Side-chain exercises on a nanobody against an ABM domain protein

The target, an ABM domain-containing protein from Alphaproteobacteria: MICRYAFFVGTVREGMDEAMRDYVMETMLPLWRRFDGAEQVRVLFGVEQDPDGDPIPLVLAISYQDEAAMNKALESPARYEAKELLPGFFERFLDGHLLHYVMEINSFEPDRS

The starting nanobody: DVQLVESGGGLVQAGGSLRLSCAASGFTFSDYYTYWGRQAPGKGREWVSGITAFGIITAYASSVKGRFTISRDNAKNTLYLQMNNLKPEDTALYYCARAELTGGEVSSYWGQGTQVTVSS

Co-folded model of the target and the binder:
Amino acid sequence: MICRYAFFVGTVREGMDEAMRDYVMETMLPLWRRFDGAEQVRVLFGVEQDPDGDPIPLVLAISYQDEAAMNKALESPARYEAKELLPGFFERFLDGHLLHYVMEINSFEPDRS
Amino acid sequence: DVQLVESGGGLVQAGGSLRLSCAASGFTFSDYYTYWGRQAPGKGREWVSGITAFGIITAYASSVKGRFTISRDNAKNTLYLQMNNLKPEDTALYYCARAELTGGEVSSYWGQGTQVTVSS
Repeated sequence: MICRYAFFVGTVREGMDEAMRDYVMETMLPLWRRFDGAEQVRVLFGVEQDPDGDPIPLVLAISYQDEAAMNKALESPARYEAKELLPGFFERFLDGHLLHYVMEINSFEPDRS
Repeated sequence: DVQLVESGGGLVQAGGSLRLSCAASGFTFSDYYTYWGRQAPGKGREWVSGITAFGIITAYASSVKGRFTISRDNAKNTLYLQMNNLKPEDTALYYCARAELTGGEVSSYWGQGTQVTVSS
């Protein structure tokens, strides 16, 4: 199982934190949930970070069974629709840029004895 | 040359309406997310409303939602903003813009703008 992370790196424009979170949950998330073959969609909002790190107010994490499933999702109509919103998202909410990382998932239950 | 030319601004009383137009040329208009922004005297630029390339998704700043309607006509290469129930705080230079994300970086090209002045 793999996860494709989209890191939204930058500073949220003054006064826009709540509006950005609302837009993500109300407008962008419904599109991300329609990606073909997605196993799980997680929206992560920044809470705290090291002071020396680049600010990351938002991360999108979508998991897939394998790379073939991910590539099919990236070709879906919903992905095109979601990608089209990205320039406007940055112009409205975020002075920054977008980075992607594809990572292998190894998941374990914590010990609960 | 990429060009965005705004028109339809003017002086209007509070409660009135205006329709702004933005004529696009020099690029494939139907490939681009477009938006309206505004700049009031002594303030920074404010994003007002945006629309996807095929017009399926629209978004509005909270200050204008319910009063302004964005639309586009890709056959005419034109972006529109219908502004109803105008308020003095809507007074600003209104500009249309084309936004693009390339290599993870955002850039916008925008026009010169059209002045909207709302008197009380």

The site is mostly helical. The binder's CDR1 meets target G88 and E91, CDR2 lies around target E84 and L85, and the framework touches target R92. CDR3 covers target P87, F90 and E91 and reaches a strand at L98. Numbering is sequential along each chain and follows no antibody scheme.

All structures and binding outcomes here are computed predictions, not measurements. Each variant is made from the best design so far, called the incumbent, and compared with it.

1. Problem: After the S108->H mutation in CDR3, does predicted binding go down? Solution: Yes, sharply. Binder S108 hydrogen-bonds to target E91, whereas the histidine variant has no reliable bound pose. A short hydroxyl probably meets this carboxylate at a distance that a ring cannot match. The starting design remains the incumbent.

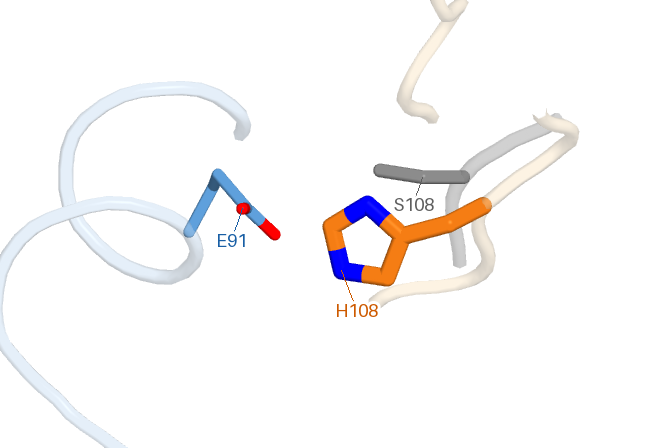
S108->H beside target E91, with the old side chain gray, the new one orange and the target's residues blue. These views use one predicted model apiece and draw its polar contacts as dashes; some don't hold up in repeat predictions, and the text doesn't count them.

2. Problem: Is T52->R in CDR2 an upgrade over the incumbent? Solution: No, it is a large predicted downgrade. Binder T52 rests against target E84 and L85, and with arginine the binder's placement becomes uncertain. Although arginine could in principle pair with a glutamate, it may be too long for this spot. T52 stays.

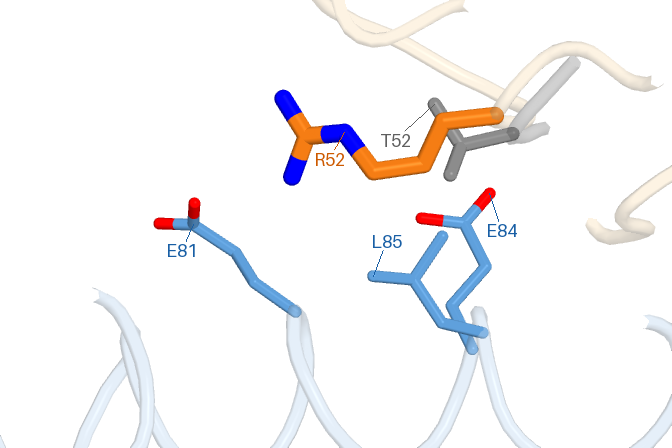
T52->R with target E81, E84 and L85.

3. Problem: If the binder carried Y33->N in CDR1, would binding get stronger? Solution: No, it is predicted to weaken greatly. Binder Y33 lies against target G88, while the asparagine variant finds no convincing fit. Glycine leaves a helix surface exposed, and a broad ring plausibly covers it better than a small amide. Y33 stays.

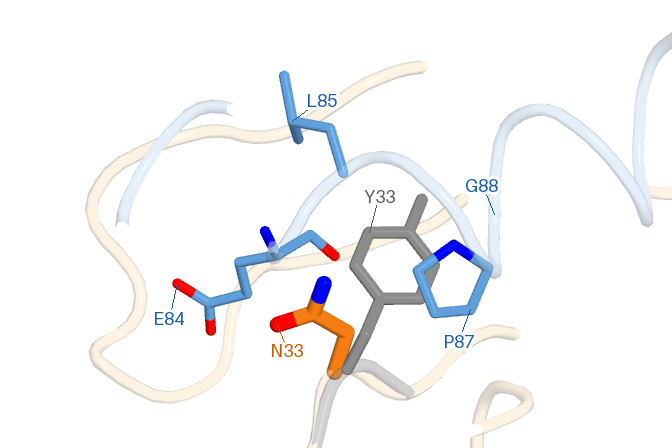
Y33->N, laid onto the earlier design's pose, with target E84, L85, P87 and G88.

4. Problem: Does V106->L in CDR3 strengthen or weaken the complex? Solution: Neither, by prediction. Leucine touches target P87, F90 and E91 just as valine does, and binder L101 gains a contact with target L98. The patch seems to accept a larger nonpolar group without rewarding it, so V106 stays.

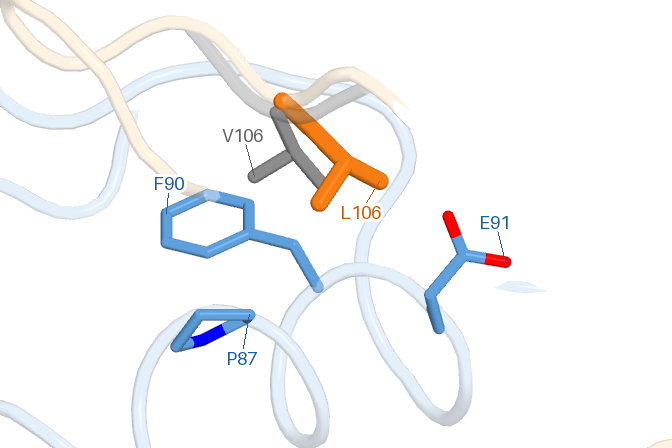
V106->L with target P87, F90 and E91.

5. Problem: Does S107->E in CDR3 favor or disfavor binding? Solution: It is expected to do neither. Binder S107 only grazes target E91, and glutamate makes no lasting contact, which may explain why the charge is tolerated. Elsewhere, binder W47 picks up target E91 while binder A99 loses target P87. The incumbent stands.

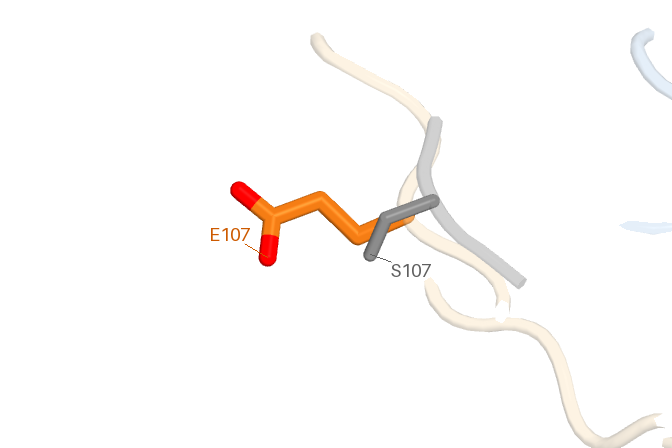
S107->E, with no target residue near enough to draw.

6. Problem: How does a variant with Y35->R in CDR1 and A59->H in CDR2 stack up against the incumbent? Solution: Far behind on predicted binding. Binder Y35 presses against target E91 and hydrogen-bonds to it, and binder A59 touches target Y23. The variant cannot be placed reliably. Losing the tyrosine or crowding position 59 could be responsible, and neither mutation is kept.

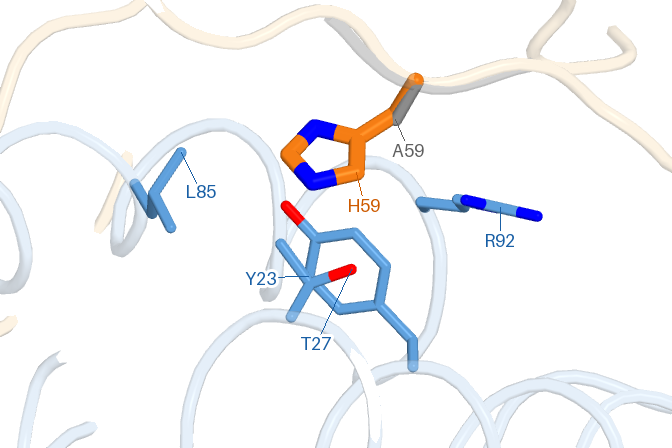
A59->H, laid onto the earlier design's pose, with target Y23, T27, L85 and R92.

7. Problem: After F54->S in CDR2, does predicted binding go down? Solution: No, it goes up. Phenylalanine leans on target Y80, whereas serine hydrogen-bonds to target E84. A small polar partner for the carboxylate appears to be worth more here than the aromatic contact. This variant becomes the incumbent.

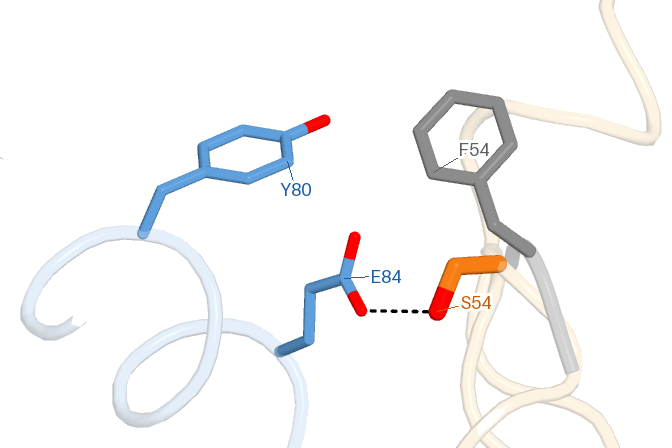
F54->S with target Y80 and E84.

8. Problem: Is A99->M in CDR3 an upgrade? Solution: No, it is a severe downgrade in modelled binding. The methyl group of binder A99 sits against target P87, and with methionine no dependable pose emerges. There is probably too little room for a long side chain, even a nonpolar one. A99 stays.

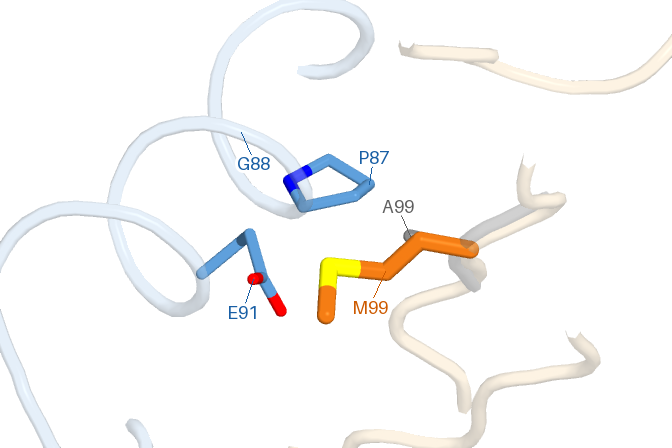
A99->M with target P87, G88 and E91.

9. Problem: If the binder carried E105->R in CDR3, would binding get stronger? Solution: Yes, it is predicted to. Glutamate only brushes target G96 and H97, while arginine settles against H97 on the strand. Its flat guanidinium group can lie along a ring, and positive charge may also suit a site with several glutamates. R105 joins S54 in the incumbent.

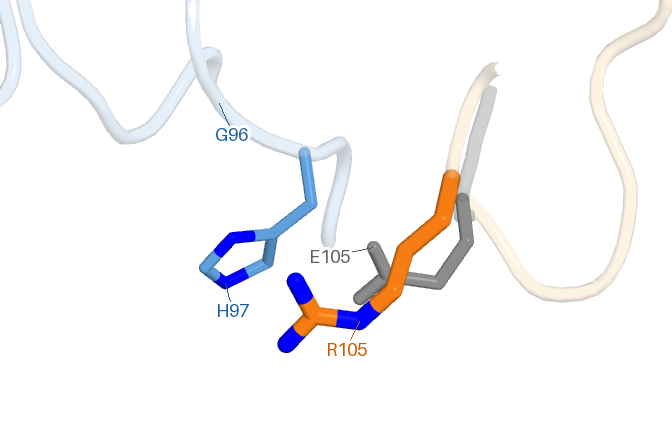
E105->R with target G96 and H97.

10. Problem: Do A59->F in CDR2 and A99->L in CDR3 together strengthen or weaken the complex? Solution: They are predicted to weaken it greatly. In the incumbent, binder A59 skims target Y23 and R92, and binder A99 meets target P87. The variant has no trustworthy pose. Crowding would agree with variant 8, although the two mutations cannot be judged separately. Both alanines stay.

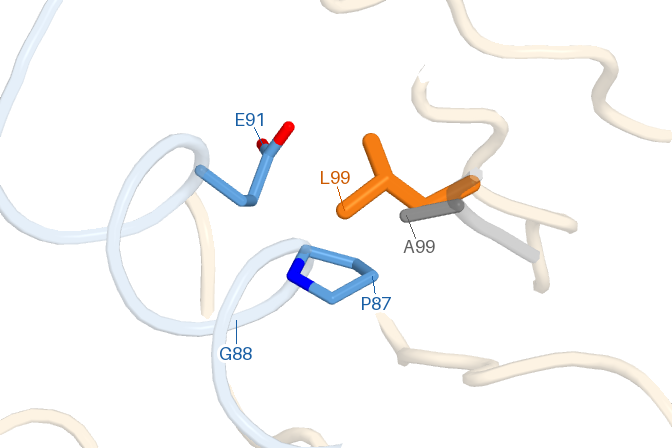
A99->L with target P87, G88 and E91.

11. Problem: Do A53->P and I57->H, both in CDR2, favor or disfavor binding? Solution: Together they favor predicted binding. Proline rests on target E84, which alanine hardly reaches. Histidine keeps isoleucine's contact with target L85 and adds packing and a hydrogen bond with target E81. Engaging another carboxylate is a plausible benefit, but this variant alone cannot divide the credit. Both mutations enter the incumbent.

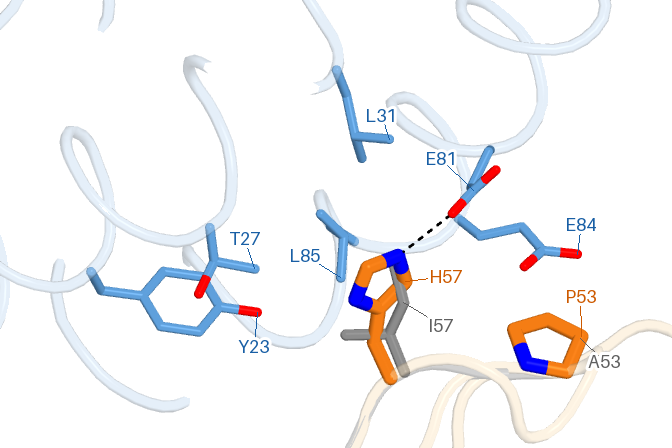
I57->H and A53->P with target residues including E81, E84 and L85.

12. Problem: How does I56->L in CDR2 stack up against the incumbent? Solution: Roughly level in computed binding. Both isomers lie against target E81, so the position of the branch seems to matter little. I56 stays.

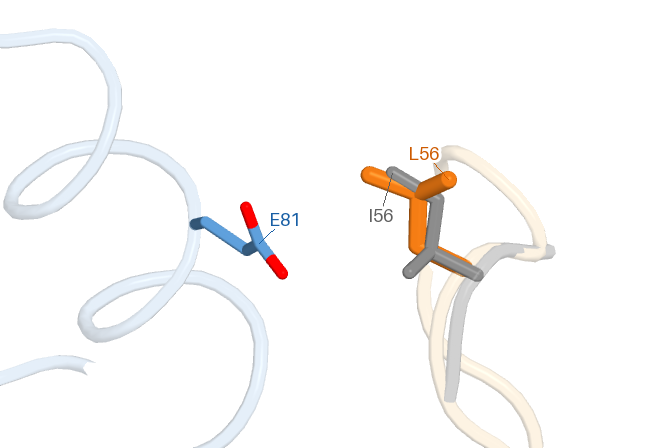
I56->L with target E81.

13. Problem: After P53->Y and H57->Y in CDR2, does predicted binding go down? Solution: Yes, it does. Binder Y53 still touches target E84. Binder Y57 retains histidine's contacts with target E81 and L85, hydrogen bond included, and adds target T27 and L31. Binder T52 and the backbone at S54 also gain hydrogen bonds to target E84. These contacts do not explain the decline. The incumbent stands.

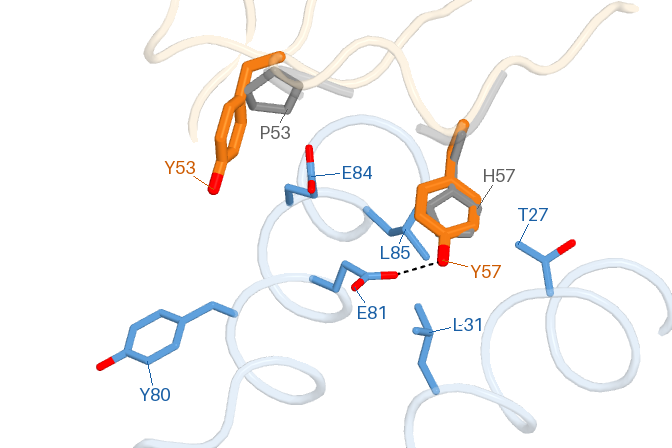
H57->Y and P53->Y with target T27, L31, Y80, E81, E84 and L85.

14. Problem: Is Y33->L in CDR1 an upgrade? Solution: No, it is a large predicted downgrade. In the incumbent, tyrosine spans target P87 and G88, whereas leucine reaches only G88. Taken with variant 3, this suggests that the position needs the ring's breadth and that nonpolar character alone is insufficient. Y33 stays.

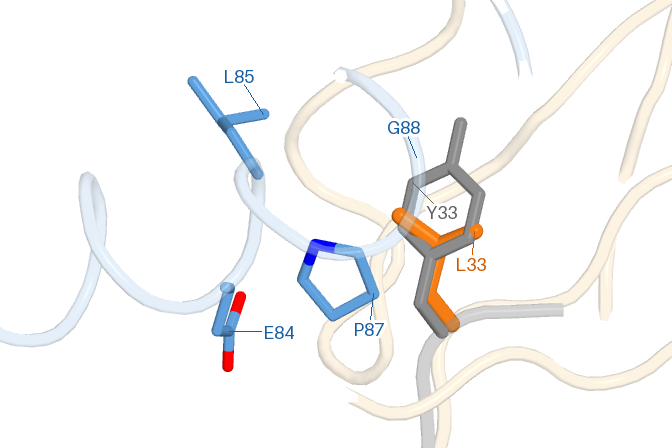
Y33->L with target E84, L85, P87 and G88.

15. Problem: If the binder carried P53->A in CDR2, would binding get stronger? Solution: No, it is expected to stay about the same. Alanine gives up most of the contact with target E84, while binder S54 gains a backbone hydrogen bond to that residue. Since this undoes half of variant 11 at little cost, H57 probably supplies most of that gain. P53 stays.

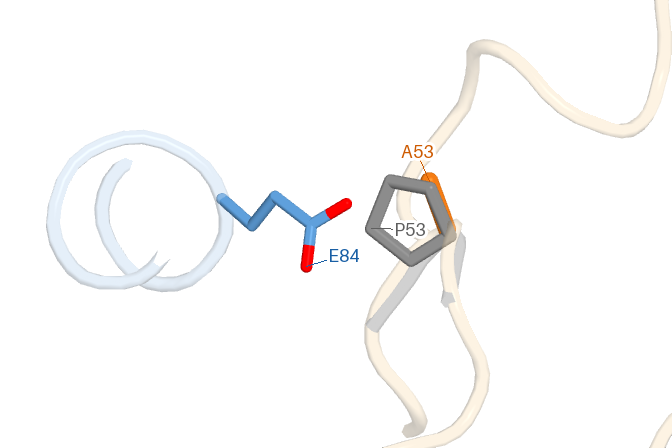
P53->A with target E84.

16. Problem: Does P53->K in CDR2 strengthen or weaken the complex? Solution: Neither, as modelled. Lysine lies against target E84 as proline does, and binder S54 again gains a backbone hydrogen bond to it. No salt bridge appears despite the opposite charges, so position 53 looks fairly permissive. The incumbent stands.

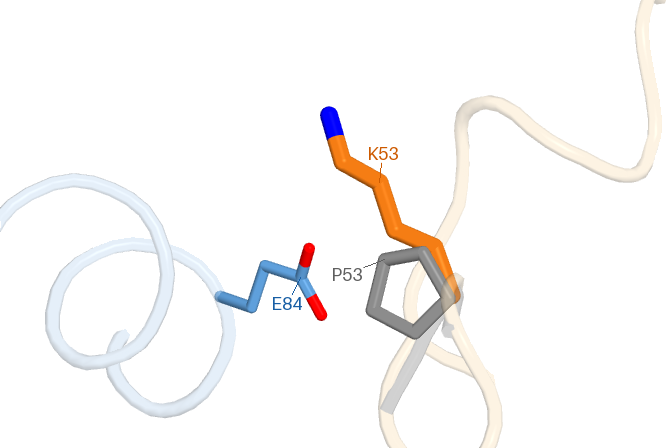
P53->K with target E84.

17. Problem: Does V106->P in CDR3 favor or disfavor binding? Solution: It is predicted to do neither. Proline keeps target F90 but trades valine's contacts with target P87 and E91 for G96 and H97. The gains and losses apparently balance, and V106 stays.

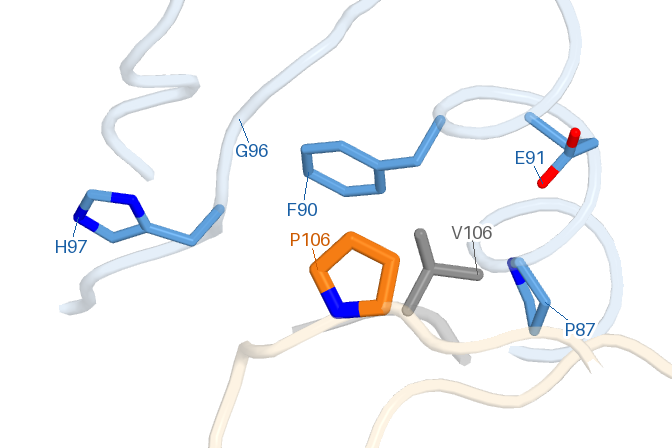
V106->P with target P87, F90, E91, G96 and H97.

18. Problem: How does A59->I in CDR2 stack up against the incumbent? Solution: Behind it on predicted binding. Alanine lightly touches target Y23 and R92, while isoleucine presses on target Y23 and F93. The closer contact may amount to crowding, which would also fit the larger residues in variants 6 and 10. A59 stays.

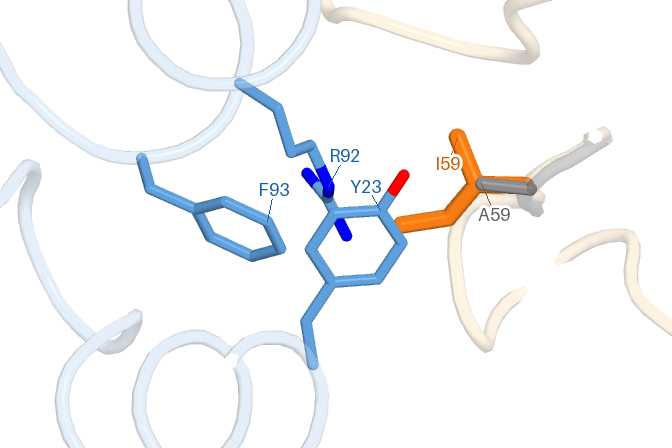
A59->I with target Y23, R92 and F93.

The best design overall is variant 11, which carries A53->P, F54->S, I57->H and E105->R. It is predicted to bind far better than the start, with a confidently modelled interface.

Its sequence: DVQLVESGGGLVQAGGSLRLSCAASGFTFSDYYTYWGRQAPGKGREWVSGITPSGIHTAYASSVKGRFTISRDNAKNTLYLQMNNLKPEDTALYYCARAELTGGRVSSYWGQGTQVTVSS

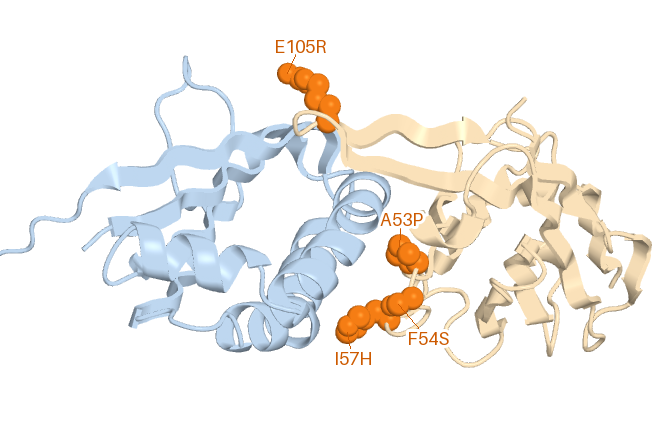
The whole final complex, with the target pale blue, the binder pale orange and the side chains that differ from the start as orange spheres.

What does this target want from a binder? The predictions favor hydrogen-bond donors facing its helical glutamates: binder H57 for target E81, S54 for target E84, and Y35 and S108 for target E91. They also favor a broad ring at binder position 33 over target P87 and G88, and arginine at 105 against target H97. Binder L101 and V106 give nonpolar cover around target F90, binder W47 and the Y60 backbone contact hold target R92, and binder G104 pairs backbone to backbone with target L98.

There is some freedom in the binder: alanine or lysine at 53, leucine at 56, leucine or proline at 106, and glutamate at 107 each leave predicted binding about level. Elsewhere, the predictions favor keeping T52, A59, A99 and S108 compact, and avoiding both a smaller residue at 33 and paired tyrosines at 53 and 57.